# Fitting a nanobody to an alanine-rich surface

How do you grip a surface that offers so few side chains to hold? Our target is the bacterial UPF0235 protein BWZ02_01255, and the site consists of two helical segments and their neighbouring loops. Much of it is alanine, so a binder has to work largely with methyl groups and stretches of backbone.

Here is the target: MSTSPNPAAANTPAWLRPHSNGVLLRLHVQPRAGRTEVCGEFGDRLKLRVAGPPVDNKANREIIAFLAKALAVSRGEITIVRGETGRDKDVLAHGVTAAAAAAALRT

And here is the starting nanobody: QVQLQESGGGLVQPGGSLRLSCAASGSISGYHLVGWYRQAPGKQREPVAISKSGYPITYAEPVKGRFTISRDNAQNKVYLQMNSLKPEDTAVYYCWLWKGGGGYESWGQGTQVTVSS

In silico complex, binder last:
Amino acid sequence: MSTSPNPAAANTPAWLRPHSNGVLLRLHVQPRAGRTEVCGEFGDRLKLRVAGPPVDNKANREIIAFLAKALAVSRGEITIVRGETGRDKDVLAHGVTAAAAAAALRT
Amino acid sequence: QVQLQESGGGLVQPGGSLRLSCAASGSISGYHLVGWYRQAPGKQREPVAISKSGYPITYAEPVKGRFTISRDNAQNKVYLQMNSLKPEDTAVYYCWLWKGGGGYESWGQGTQVTVSS
Repeated sequence: MSTSPNPAAANTPAWLRPHSNGVLLRLHVQPRAGRTEVCGEFGDRLKLRVAGPPVDNKANREIIAFLAKALAVSRGEITIVRGETGRDKDVLAHGVTAAAAAAALRT
Repeated sequence: QVQLQESGGGLVQPGGSLRLSCAASGSISGYHLVGWYRQAPGKQREPVAISKSGYPITYAEPVKGRFTISRDNAQNKVYLQMNSLKPEDTAVYYCWLWKGGGGYESWGQGTQVTVSS
């Protein structure tokens, strides 16, 4: 009996969805924090406090940098695909499995 | 891509201890995530203990204070010390490694842990 299990579908948090070649992360962001950090869940989204002022371009770059480091991928693998100017953001992260993303970002 | 083999499972009474070992066929130094998952009968696989490069170890809430993950990079082994075992800990335990983006994910074959009074 062959078992090559992938737990991605099991115990997948509401804020994480498998996507082609990676995962979709559903974030709720809060700018003007002292440091960027995951702060649990906000509804069905992962709450992320974001360091620095709420200038969209700068906040988005900080989000991308944080996720790239946490997921051990290059910044080019992280793309904000929805909510670029809002607090609720959908982010594609390529080059990671759902198991890895959940493990890296779960508090 | 490394191959993983778990050992150290078995039958134990509640309150007992077991130490799981995971032998890797190659170097594990440089893997971003190293951890243990478990799957109980009729349930979905869940993370138990995850060691993250550059971050604190994460333990599942039911096992905090009872389980400890560790590793020996020189011998390419990962361990899970399980103390104060409970019937709810009964599961197949899987070693898991993820090297990082663009890298390999490896799963072991699993070792059975049964906690029964």

All structures and outcomes here come from a structure prediction model and its scoring of the interface, with nothing measured at the bench. Residues are numbered sequentially along each chain, without an antibody numbering scheme. Each candidate is made from the best design so far, which we call the baseline, and is compared with it.

## The helical face and the target's tail

We begin with W98M. In the binder's CDR3, Trp98 rests against target Leu71, Val96 and Ala100. The result is a large predicted loss, and the model can no longer place the binder with confidence. Methionine is hydrophobic too, so the likely problem is shape: a flexible chain stands in poorly for a broad, rigid ring.

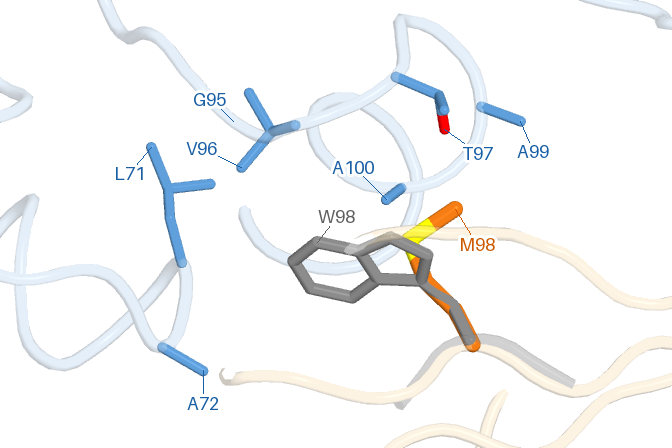
W98M is laid onto the baseline pose near target Leu71, Val96 and Ala100, with the old side chain gray, the new one orange and target residues blue. Throughout, dashed lines are the polar contacts of just the one model drawn; the text follows the consensus of the predictions, so the two can differ.

Now take W96M, at the binder tryptophan that covers target Ala99, Ala100 and Ala103. This candidate ranks far worse, again without a reliable pose. Alanines make a shallow surface, and a flat indole can plausibly span it in a way that methionine cannot.

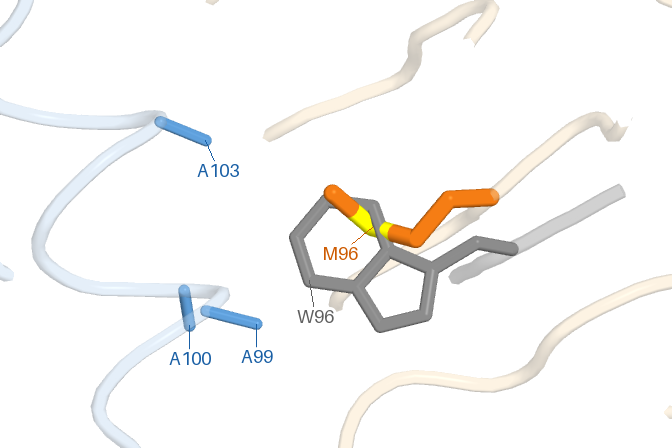
W96M is shown with target Ala99, Ala100 and Ala103.

Over in CDR2, T58W replaces a threonine that touches the target's terminal Thr107. The mutation is predicted to be beneficial, and it joins the baseline. The new tryptophan keeps that contact and also reaches target Arg106, probably because a large ring offers a good surface for the long arginine side chain.

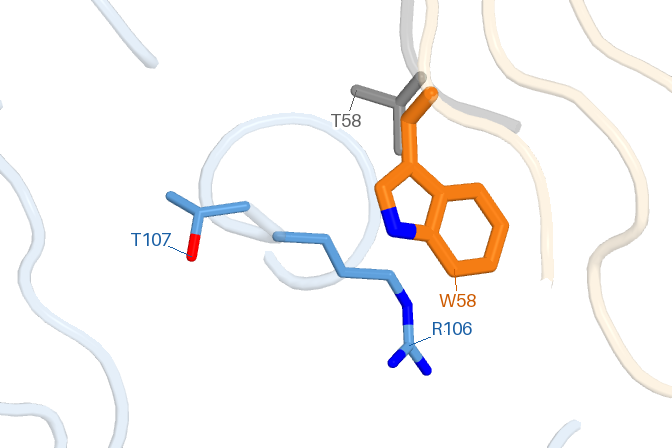
T58W appears beside target Arg106 and Thr107.

With W98Y we return to the tryptophan lying against target Leu71, Val96 and Ala100. The change is predicted to be neutral, so it is not kept. Tyrosine packs against Ala100 and hydrogen-bonds to the Leu71 backbone. Elsewhere, binder Gly103 gains a backbone hydrogen bond with target Gly95, while binder Trp58 loses target Thr107. The polar contact may compensate for the smaller ring.

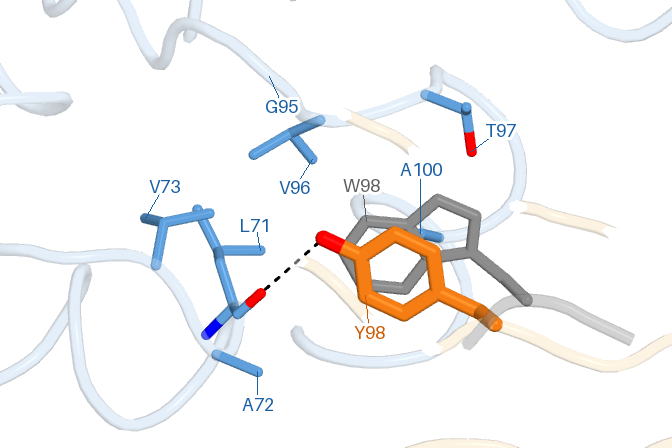
W98Y is shown among target Leu71, Gly95, Val96 and Ala100.

## Around the helix ends

Next comes H32L+K52M+W98T. Binder His32 hydrogen-bonds to the backbone of target Ala70 and touches Ala72. Binder Lys52 bonds to the target backbone at Ala103, Ala104 and Arg106, while binder Trp98 sits against target Leu71, Val96 and Ala100. The combination is far inferior by the score and yields no trustworthy pose. Losing the ring at position 98 could be enough, but we cannot separate the three effects.

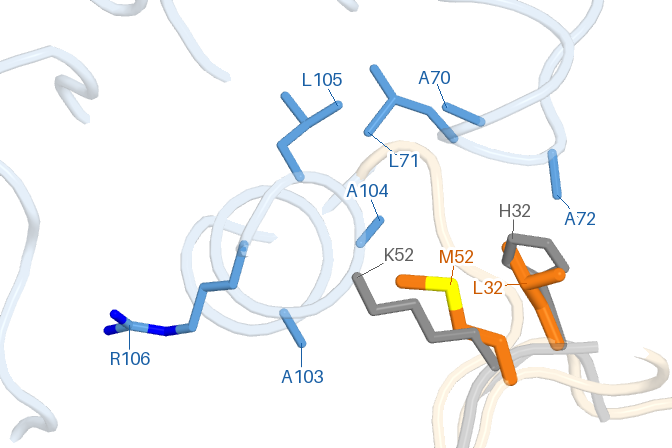
K52M and H32L are laid onto the baseline pose near target Ala70, Ala72, Ala104 and Arg106.

Y55E puts an acid where the binder's tyrosine only grazes target Lys69 and Ala70. It ranks about the same, and the baseline stands. Glutamate finds no lasting contact, despite the nearby lysine, and binder Trp58 loses touch with target Thr107. The tyrosine apparently contributes little in this design.

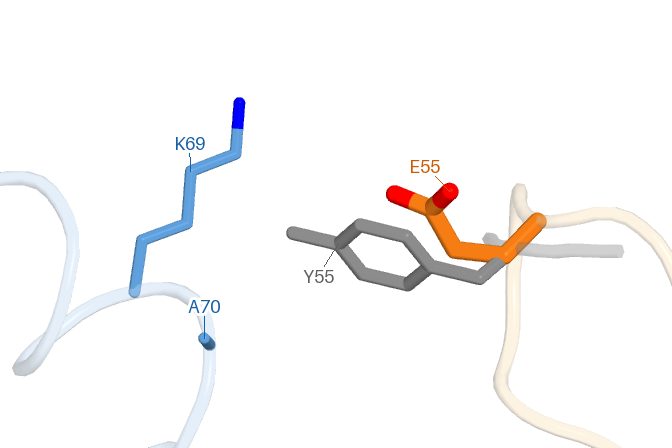
Y55E is shown near target Lys69 and Ala70.

Consider L33F+K52L+Y55R. Binder Leu33 lies against target Ala100 and Ala104, Lys52 bonds to the target backbone where that helix ends, and Tyr55 brushes target Lys69 and Ala70. Together the mutations are predicted to be strongly deleterious, leaving no dependable complex to inspect. Crowding by phenylalanine and removal of the lysine's hydrogen bonds are both plausible causes.

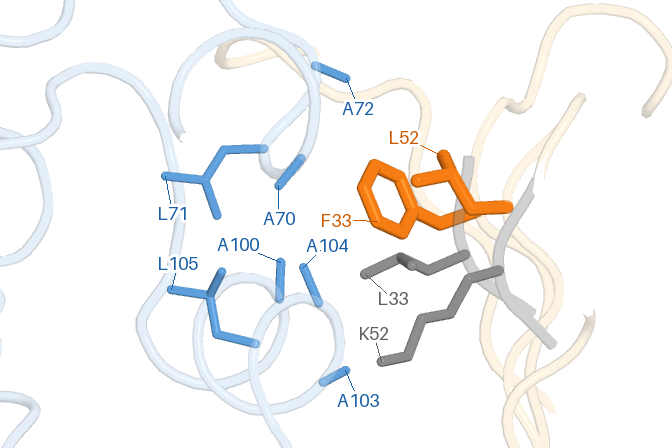
L33F and K52L appear with target Ala70, Ala100, Ala103 and Ala104.

L33M changes only the leucine facing target Ala100 and Ala104. The ranking hardly moves, so leucine stays. Methionine keeps those partners and adds Ala103. Meanwhile, binder Arg45 trades target Pro7 for Pro5, binder Lys52 loses its bond to target Arg106, and binder Trp58 leaves target Thr107. Either flexible hydrophobic side chain seems to suit these methyl groups.

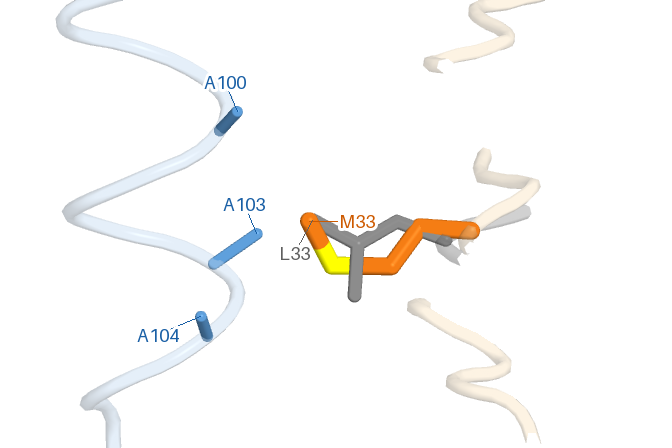
L33M is shown against target Ala100, Ala103 and Ala104.

Now we have I50N+I57L+W98Y. On the binder, Ile50 touches target Ala103, Ile57 has no stable target contact, and Trp98 meets target Leu71, Val96 and Ala100. This candidate ranks better, and all three mutations enter the baseline.

Asn50 still touches Ala103, Leu57 still has no steady partner, and Tyr98 bonds to the Leu71 backbone while packing against Val96 and Ala100. Binder Lys52 and Gly102 lose their hydrogen bonds to target Arg106 and Gly95, respectively, and binder Trp58 loses target Thr107. These contacts do not explain the gain. Since W98Y alone is neutral, one or both CDR2 changes probably matter, perhaps in concert with it.

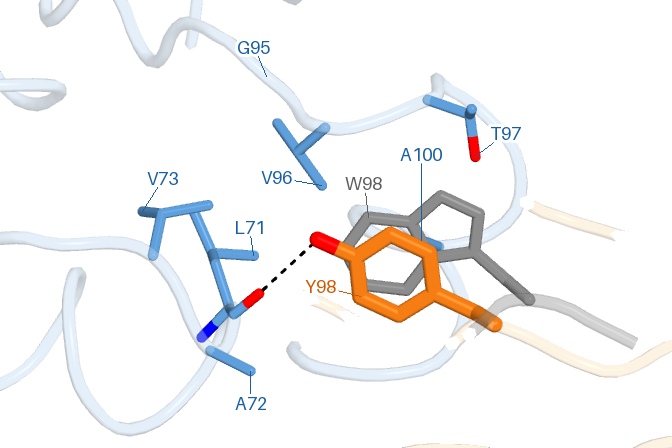
W98Y is drawn with target Leu71, Val96 and Ala100.

## Binder position 52 and the CDR3 loop

K52D reverses the charge of a lysine that now packs against target Ala104 and bonds to its backbone. We get a large predicted loss and no convincing placement of the binder. The end of a helix exposes carbonyl oxygens, and aspartate, with a negative charge and no side-chain hydrogen to donate, is likely a poor partner for them.

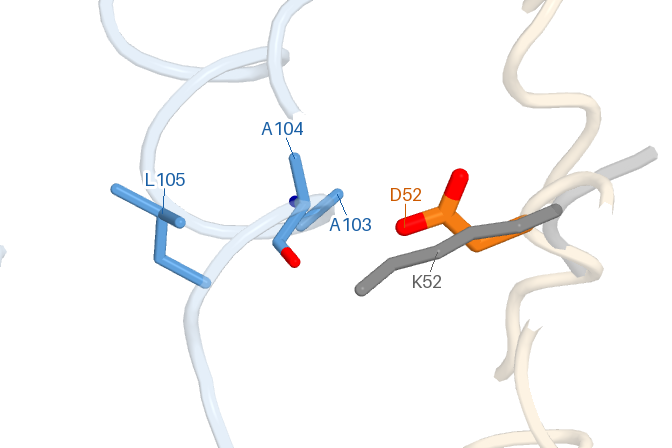
K52D is laid onto the baseline pose beside target Ala103, Ala104 and Leu105.

In CDR3, G102Y adds a ring where glycine makes only glancing contact with target Gly95. It is predicted to weaken binding. Tyrosine just skims the same residue, so it may cost the loop some conformational freedom while adding no useful packing.

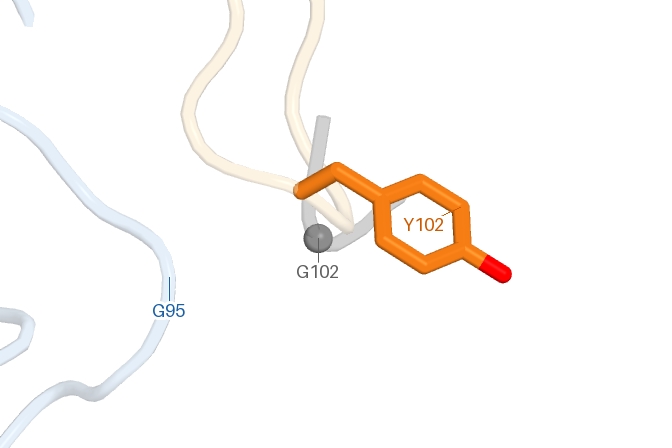
G102Y is shown near target Gly95.

K52Q puts a neutral amide in place of the lysine that contacts target Ala104 and its backbone. The candidate is superior by the score and becomes the baseline. Glutamine still packs against Ala104, but its hydrogen bond goes to the backbone of target Ala70. Binder Leu33 also shifts from target Ala104 to Ala103. One side chain now links both helices, which may account for the gain.

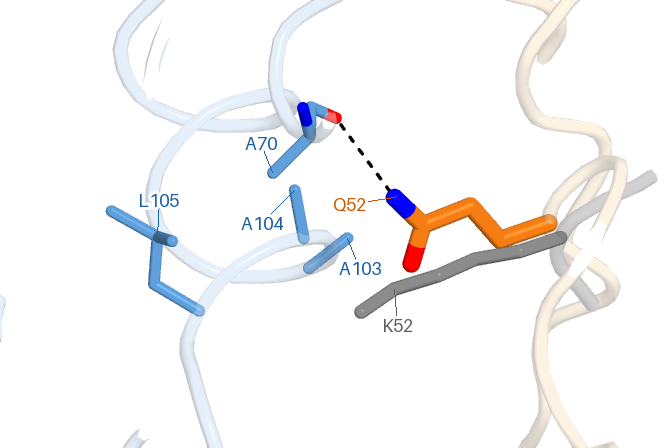
K52Q appears with target Ala70, Ala103 and Ala104.

Q52A trims that glutamine, with its contacts to target Ala70 and Ala104, to a methyl group. It ranks worse. Alanine makes no consistent contact with the target, presumably because it is too short to reach either helix.

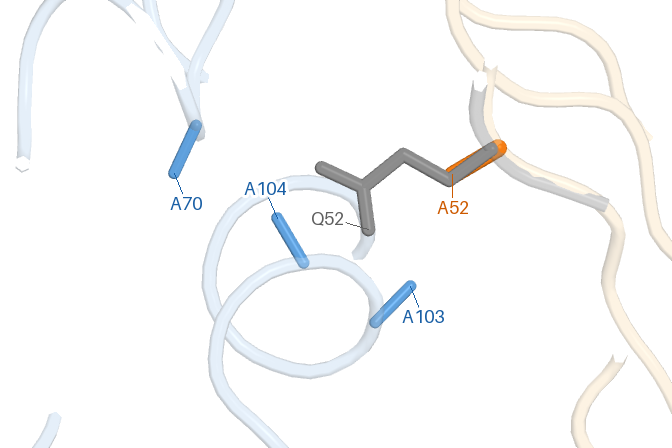
Q52A is shown with target Ala70, Ala103 and Ala104.

Our next candidate is N50F+Y98M+E105Y. Binder Asn50 lightly touches target Ala103 and Arg106, and Tyr98 bonds to the target's Leu71 backbone and rests on Ala100. Binder Glu105 both packs against and hydrogen-bonds to target Thr97. The predicted loss is large, and the pose becomes uncertain. Removing the ring at position 98 is again a suspect, though either accompanying mutation could contribute.

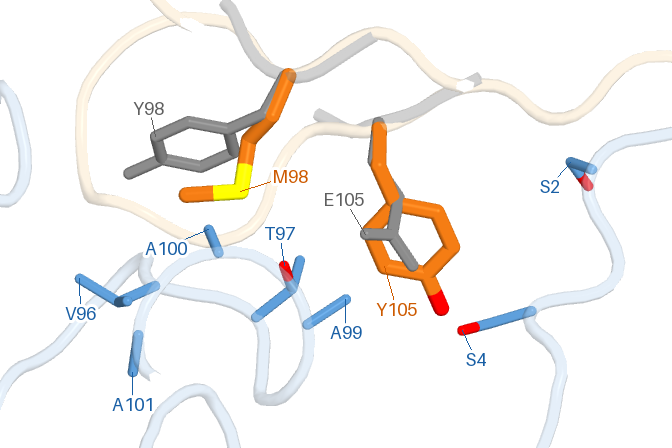
Y98M and E105Y are laid onto the baseline pose near target Val96, Thr97 and Ala100.

Y98I changes just the tyrosine that meets the target's Leu71 backbone and Ala100. It is predicted to be strongly deleterious, with no pose secure enough to interpret. Branched isoleucine thus fares much as methionine does. Since tryptophan serves here without that hydrogen bond, the common requirement appears to be an aromatic ring.

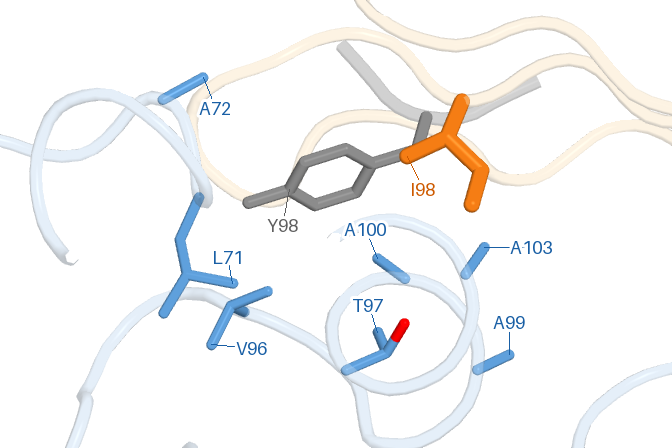
Y98I is drawn among target Leu71, Val96 and Ala100.

With Q52L, a hydrocarbon side chain replaces the glutamine that bonds to target Ala70 and packs against Ala104. This ranks far worse. Leucine keeps the packing but loses the hydrogen bond, and binder Tyr98 picks up a contact with target Thr97. Alanine also lacks the bond and suffers less, so leucine may pay an extra price for placing nonpolar bulk beside backbone carbonyls.

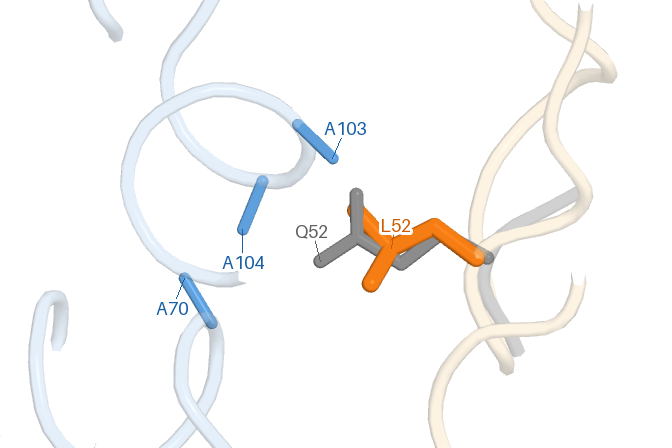
Q52L is shown beside target Ala70, Ala103 and Ala104.

## The glycines of CDR3

G101I alters a binder glycine whose backbone hydrogen-bonds to that of target Ala72. The mutation is predicted to weaken binding greatly. The binder shifts its pose, and isoleucine holds no steady contact with the target. Glycine probably permits a close approach, or a backbone conformation, that a branched residue cannot match.

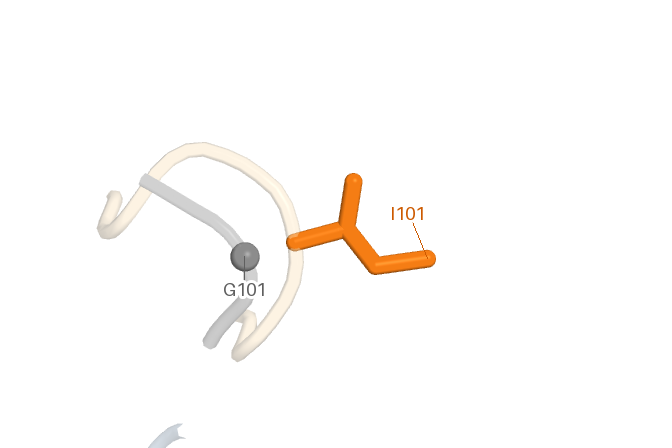
G101I is shown with the old binder laid onto the new pose and no target residue close enough to draw.

Now consider Y55R+G101K+G102P. In this baseline, binder Tyr55 rests on target Ala70, Gly101 bonds to the backbone of target Ala72, and Gly102 grazes target Gly95. The combination is inferior by the score. Arg55 gains a hydrogen bond to the target's Ala104 backbone, but Lys101 only brushes target Ala72 and Ser74, and Pro102 has no lasting contact. Replacing the glycines is a likely cause, given how the single mutations at those positions fare, although this candidate cannot isolate it.

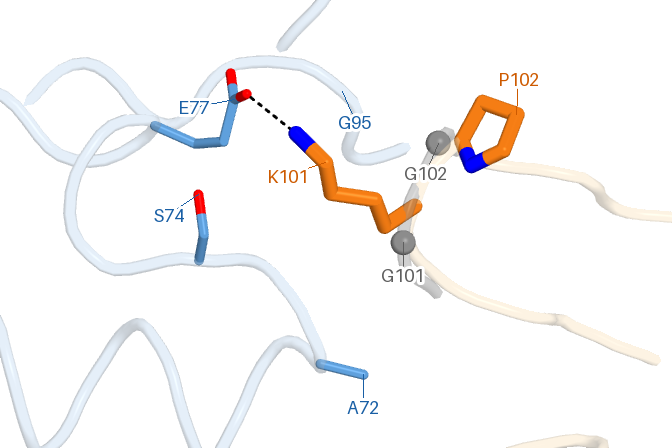
G101K and G102P appear with target Ala72, Ser74, Glu77 and Gly95.

## The interface as a whole

The best design carries I50N+K52Q+I57L+T58W+W98Y. It ranks far better than the starting nanobody, and its interface is predicted with confidence.

Here is its sequence: QVQLQESGGGLVQPGGSLRLSCAASGSISGYHLVGWYRQAPGKQREPVANSQSGYPLWYAEPVKGRFTISRDNAQNKVYLQMNSLKPEDTAVYYCWLYKGGGGYESWGQGTQVTVSS

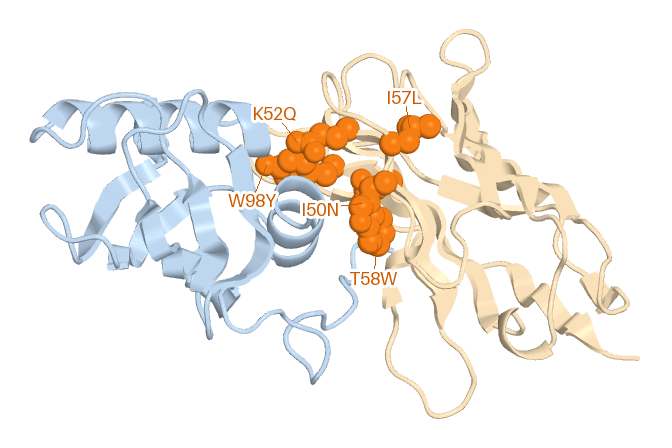
The whole final complex is shown with the target pale blue, the binder pale orange and the side chains that differ from the start as orange spheres.

So what does this target want from a binder? At the centre, the predictions favor aromatic rings over the small target side chains: tryptophan at binder position 96, across target Ala99, Ala100 and Ala103, and tyrosine or tryptophan at position 98. Nearby, position 33 accepts leucine or methionine, and tryptophan at position 58 extends the packing to target Arg106.

Around that centre, they favor hydrogen bonds to the target backbone. Binder position 52 does best with a long, polar donor, glutamine ahead of lysine, and Gly101 pairs its backbone with that of target Ala72. Binder His32 and Glu105 keep their bonds to target Ala70 and Thr97, though neither is tested alone. Asn50 and Leu57 are supported only as part of a combination.

What the predictions advise against is replacing the central rings with nonaromatic chains, putting an acidic, nonpolar or very short side chain at position 52, and adding bulk at the binder's Gly101 or Gly102.